The target is 3-hydroxyacyl-CoA dehydrogenase.

Target sequence: MAFVTRQFVRSMSSSSSAEASAKKILVKHVTVIGGGLMGAGIAQLVEVIKTPMTSQKTFESLLDFSRALGKHPVACKDTPGFIVNRLLVPYLMEAVRLCERGEASKEDIDTAMKLGAGYPMGPFELLDYVGLDTTKFILHGWHEMDSKNPLFQPCPSLNKLVAEKNFGKKSGEGFYKYK

Starting binder: DDDDEPRYIRIVAYDDPDHIVIIVKIAGSGSDDDLEKFIDRIFDIAAAIFGDNVTVVVEVDDQ

Predicted starting complex, target first:
């Protein structure tokens, strides 16, 4: 596991039992992709997740909470990857698969998406920015949940780079080399 | 002066029978000082909106 996750906890109850309960609640590991992807915009996204254990009143208060933080909330049910990861990870993997089939080079795919679709980074640049280990971890989790989904199939090129400890920019090499 | 604030946040809450647990997951960005100020705002606003019956967990994934 290559992630570093820091946790900060505050209970508005003075009870230590409330803090112990919070630590026992199962929280799905969620890695956020695309912290720098959005380019020049200053709008900040909050995905507000409504689960079966989230009352409607609490959910509506989460929207207010998000707006009070100065953010733009969007609503999503508790589904793997929610909105951004759920759409972005399959897109990134399809770019890798396109390259694996020999249909286009990674450099030309990146150029095409930047010039043709206005992306701030091409998909291989973004994979190296986010981390190949991070992306593989997410994809593997989704594959275990739904192994027949063609969007969640492992990518040999990604797995090979991660096995070689080429995690992207943070390690000095991923799909590209960095100095 | 919030250029260094996190860009992606996910929030979920669970209604335990006597308590609300809010989990805020953040992709880290900017300096640790800016992140700490933002986390303080999270706790202050949560107290204002949810009152005495809430625990807030902020998880920061460093990139």

All structures and binding changes described here are computed predictions, not measurements.

The first step makes two changes in the binder's first strand, I11N and A13T, and predicted affinity decreases sharply. In the starting design, Ile11 packs against target Val46, Leu62 and Phe65, while Ala13 also rests on Leu62. The variant has no reliable pose. A polar asparagine probably suits this hydrophobic patch poorly, and threonine may crowd it, but the effects cannot be separated.

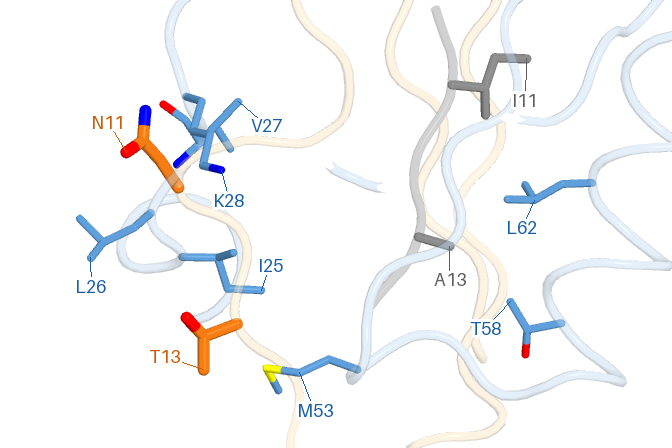
I11N and A13T, overlaid on the earlier pose near target Met53, Thr58 and Leu62, with old side chains gray, new ones orange and target residues blue. Dashes in these pictures mark polar contacts in a single prediction; the text follows the consensus of the predictions, so the two can differ.

Next come A13H and the loop change D52S, with a large decrease in predicted affinity. Binder Ala13 hydrogen-bonds through its backbone to target Thr54, whereas Asp52 only grazes target Met12 and Ser13. Again the complex cannot be placed with confidence. A histidine ring in alanine's small space is the likelier cause, though the loop change may contribute.

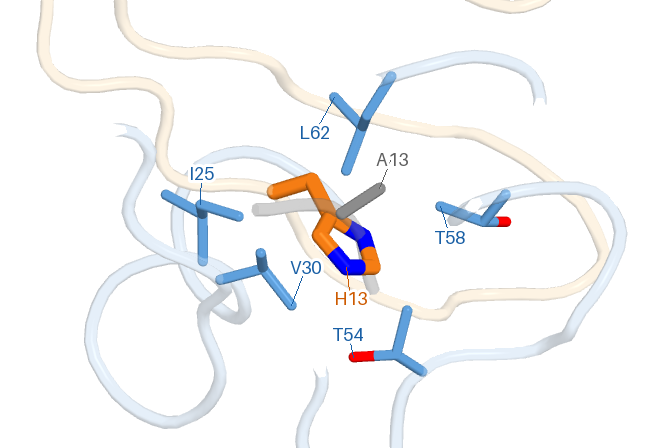
A13H beside target Thr54, Thr58 and Leu62.

With R7F in a loop and F43L in the helix, predicted affinity decreases. Binder Phe43 lies across target Phe8, Val9 and Arg10, and the smaller leucine keeps only Arg10. The new Phe7 brushes target Ile42 and Ala43, where arginine had no stable contact. Lost aromatic packing is a plausible explanation.

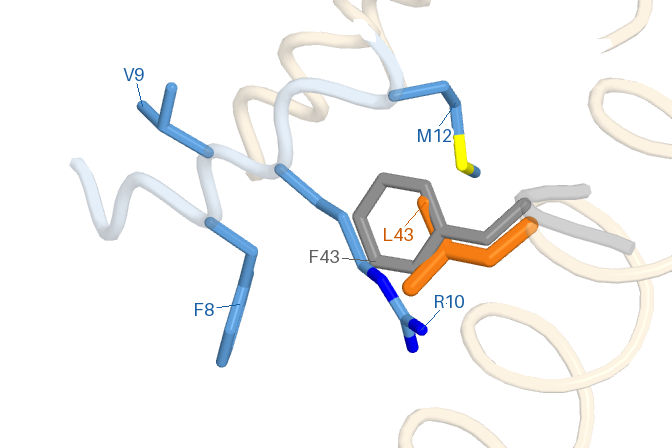
F43L with target Phe8, Val9, Arg10 and Met12.

Combining I49D in the helix with D61N in the third strand decreases predicted affinity. Binder Ile49 packs on target Phe65, which aspartate hardly reaches, and neighboring Phe50 loses target Leu62. Asn61 also drops the hydrogen bond that Asp61 makes to target Thr5. Either the charge beside a hydrophobic surface or the missing bond could account for the result.

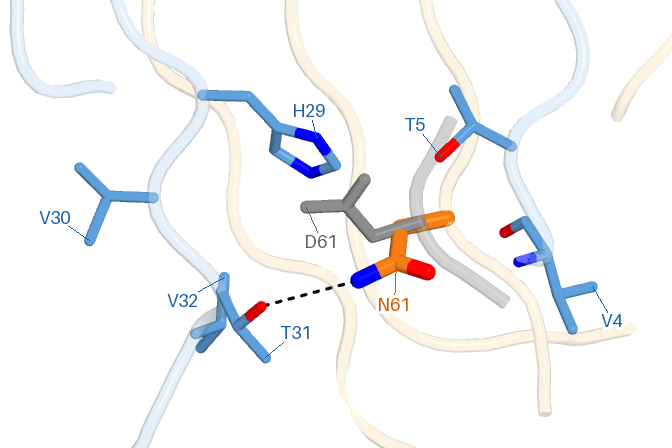
D61N near target Val4, Thr5, His29 and Thr31.

Predicted affinity decreases steeply for D15A with D52V. Binder Asp15, in the first strand, pairs with the backbone of target Met53 and hydrogen-bonds to Ser55 and Thr58. Alanine has no side-chain oxygens for such bonds, and the variant yields no dependable pose. Losing this polar anchor seems the likelier problem, although valine in the loop could also matter.

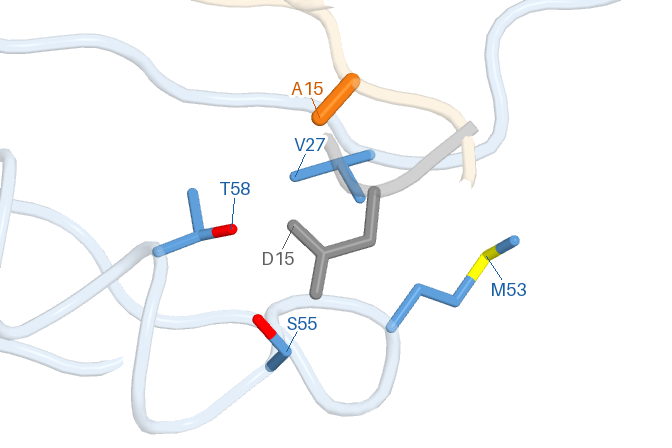
D15A with target Met53, Ser55 and Thr58.

The next step introduces I11M and D16E in the first strand, and predicted affinity increases. Binder Met11 keeps isoleucine's packing on target Val46, Leu62 and Phe65 and its backbone bonds to Glu47 and Ile49, and also reaches Ser66. Glu16 lightly touches target Ser21 and Ile25, where aspartate had no lasting contact. Methionine's longer, flexible chain may fill the hydrophobic patch better, but the gain belongs to the pair. Both changes carry forward, and this design becomes the incumbent.

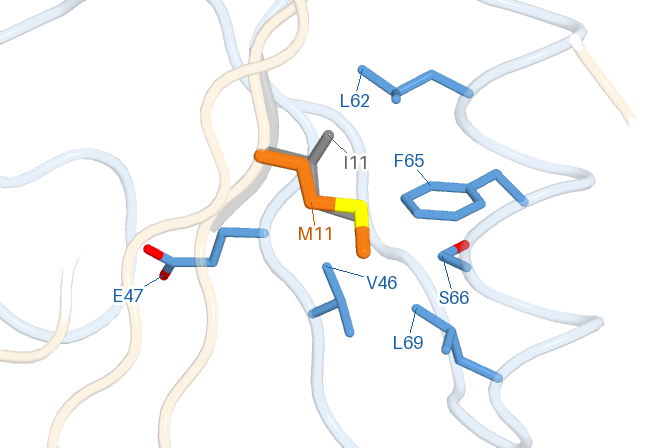
I11M among target Val46, Leu62, Phe65 and Ser66.

I45K, in the helix, leaves predicted affinity essentially unchanged. Lysine packs on target Phe65, Ala68 and Leu69 just as isoleucine does. Its long carbon chain presumably supplies the nonpolar contact while the charged tip stays in water. The incumbent keeps Ile45.

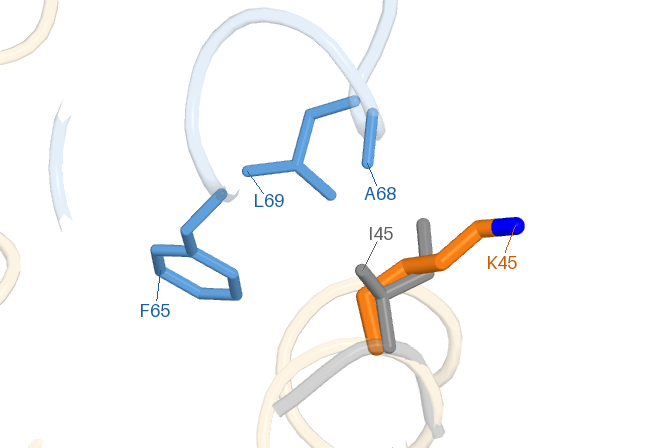
I45K against target Phe65, Ala68 and Leu69.

Predicted affinity also holds steady with H19D in the second strand. Binder His19 touches target Ala18, and aspartate touches Ser13 instead. Trading one light contact for another appears to matter little, and the change is not kept.

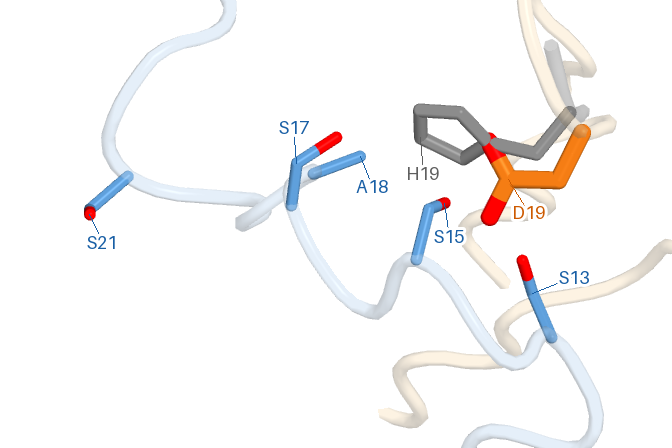
H19D near target Ser13, Ala18 and Ser21.

A13D brings a large decrease in predicted affinity. Aspartate makes no stable target contact, so alanine's backbone bond to target Thr54 is gone. The pose shifts, with binder Tyr8 leaving target Val32 and Val84 and binder Ile9 leaving Val46. This single change shows that position 13 is sensitive in its own right. Together with the threonine and histidine variants, it suggests there is little room for more than a methyl group.

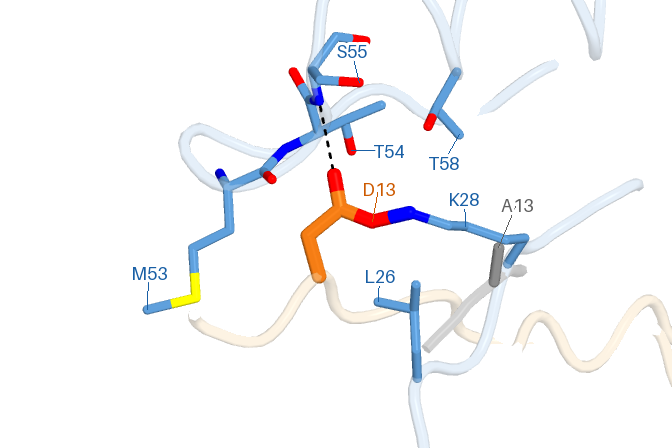
A13D near target Met53, Thr54 and Thr58, with the old binder overlaid on the new pose.

When M11Q is applied, predicted affinity decreases sharply. Glutamine retains the backbone bonds to target Glu47 and Ile49 and even adds a hydrogen bond to Ser66, but it loses Leu62. Since glutamine and methionine are similar in length, polarity is the probable cause: one hydrogen bond seems not to repay placing an amide among hydrophobic side chains. The earlier asparagine variant fits this reading.

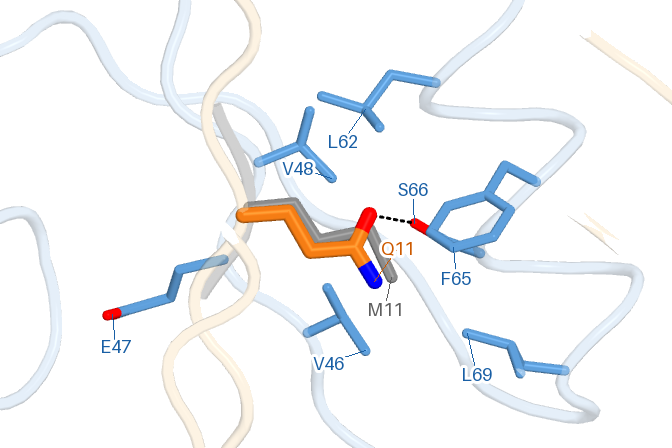
M11Q with target Val46, Leu62, Phe65 and Ser66.

R10Y, in the first strand, increases predicted affinity. Binder Arg10 forms a salt bridge with target Glu47 and a hydrogen bond to Asn85. Tyrosine gives up both, keeps the packing on target Val32, Glu47 and Phe82, and adds packing and a hydrogen bond with His29. Binder Tyr8 and Gln63 also gain contacts around target Gly34. A rigid ring with a polar tip appears to suit this partly nonpolar site better than a flexible cation. Tyr10 joins Met11 and Glu16 in the new incumbent.

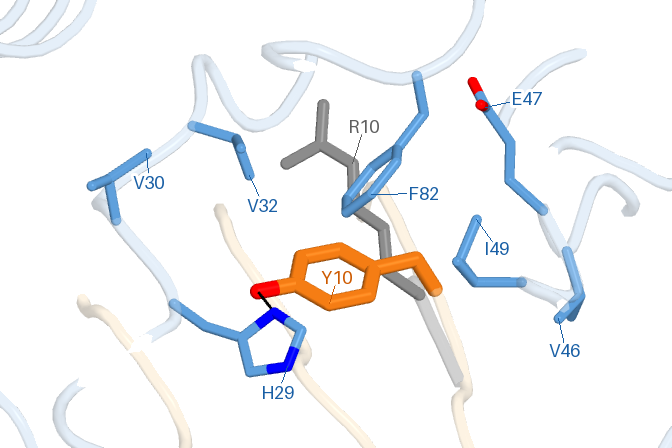
R10Y among target His29, Val32, Glu47 and Phe82.

Together, A47R in the helix and E59N in the third strand make no appreciable difference to predicted affinity. Binder Arg47 packs on target Met12 as alanine does, and Asn59 hydrogen-bonds to target Gln7 in place of glutamate's contact with Thr5. Both positions seem tolerant, unless opposing effects cancel. Neither change is adopted.

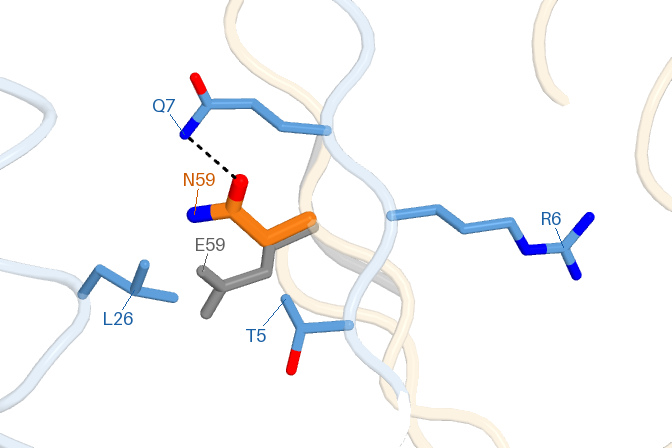
E59N beside target Thr5, Arg6 and Gln7.

F43L returns with the loop change D52E, and predicted affinity decreases. Binder Leu43 touches target Arg10 and Met12 but again loses Phe8 and Val9, while Glu52 drops aspartate's faint contacts. The same packing loss with two different companion changes points to the value of the aromatic ring, though F43L is never tested alone.

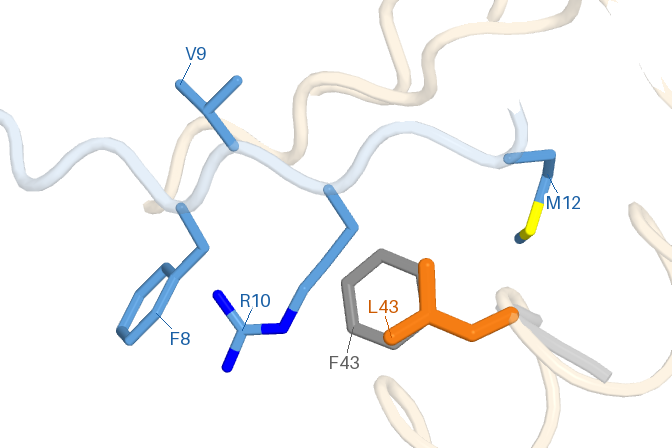
F43L alongside target Phe8, Val9, Arg10 and Met12.

With Y14E in the first strand, predicted affinity stays about level. Glutamate preserves tyrosine's packing on target Ile25, Thr51 and Met53. It replaces a hydrogen bond to target His29 with one to Thr51 and a salt bridge to Lys28. The exchange appears even, and Tyr14 stays.

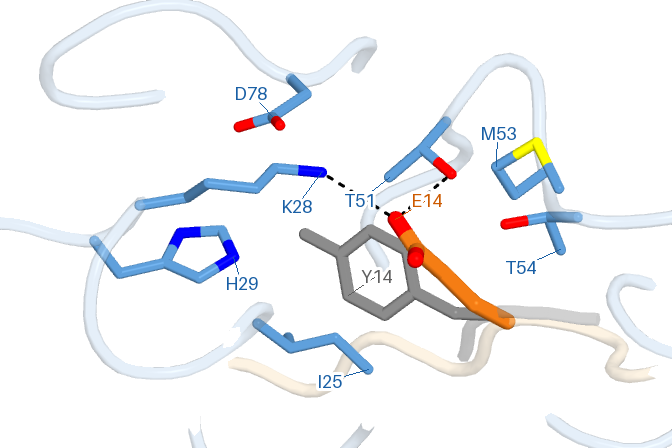
Y14E with target Ile25, Lys28, His29, Thr51 and Met53.

A large decrease in predicted affinity follows V12P and D62T, in the first and third strands. Binder Val12 packs on target Ile49, and Asp62 pairs with the backbone of target Val4 and forms a salt bridge with Arg6. No trustworthy pose remains. Proline lacks a backbone NH and probably distorts the strand between Met11 and Ala13, but threonine also removes the charge facing target Arg6, so the cause is uncertain.

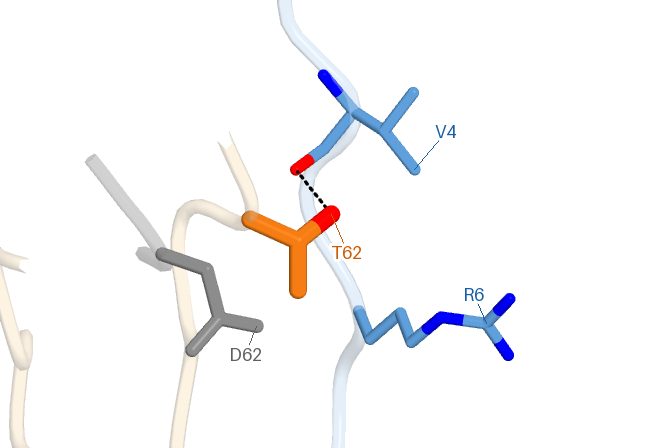
D62T next to target Val4 and Arg6.

For A46F in the helix, predicted affinity decreases. Phenylalanine contacts target Phe65, as alanine already does. Meanwhile binder Met11 loses target Ser66, Ile20 loses Thr58 and Phe50 loses Leu62. The ring probably wedges apart surfaces that already fit, and the incumbent stands.

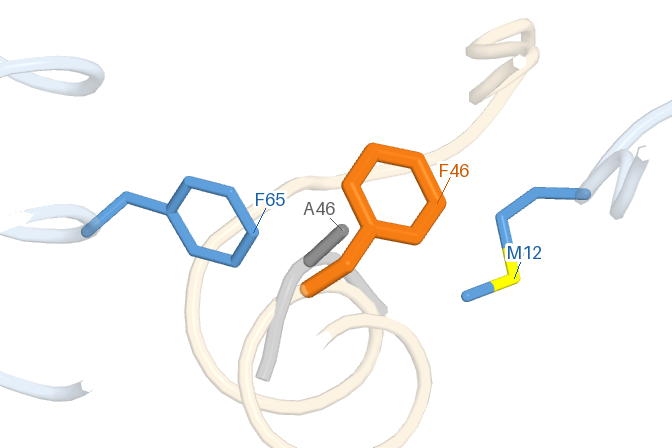
A46F near target Met12 and Phe65.

The best design carries R10Y, I11M and D16E, with higher predicted affinity than the start and a confidently modelled interface.

Final binder: DDDDEPRYIYMVAYDEPDHIVIIVKIAGSGSDDDLEKFIDRIFDIAAAIFGDNVTVVVEVDDQ

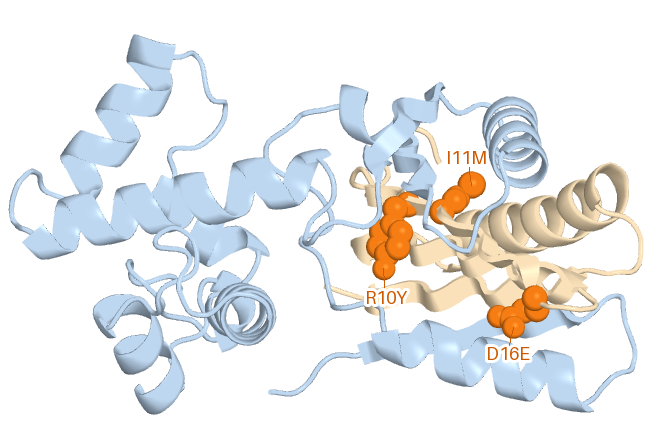
The final complex, with the target pale blue, the binder pale orange and side chains that differ from the start as orange spheres.

The predictions favor a binder that pairs strands with the target at two places: its first strand with target Glu47, Ile49 and Met53, and its third with the stretch from target Val4 to Met12. The first strand responds most clearly to side-chain choice. It does best with tyrosine at position 10 between target His29 and Phe82, a hydrophobic residue such as methionine at 11 against target Val46, Leu62 and Phe65, and alanine at 13. Paired changes also suggest keeping Asp15 for target Ser55 and Thr58, and Asp61 and Asp62 for target Thr5 and Arg6.

On the binder's helix, the predictions favor a small residue at 46 and, less certainly, an aromatic at 43 and a hydrophobic residue at 49. Positions 14, 19, 45, 47 and 59 tolerate the polar or charged replacements tried, without predicted gain. The things to avoid are polar amides at 11, bulk or charge at 13, a large ring at 46 and probably proline in the first strand. An added hydrogen bond or salt bridge does not by itself raise predicted affinity.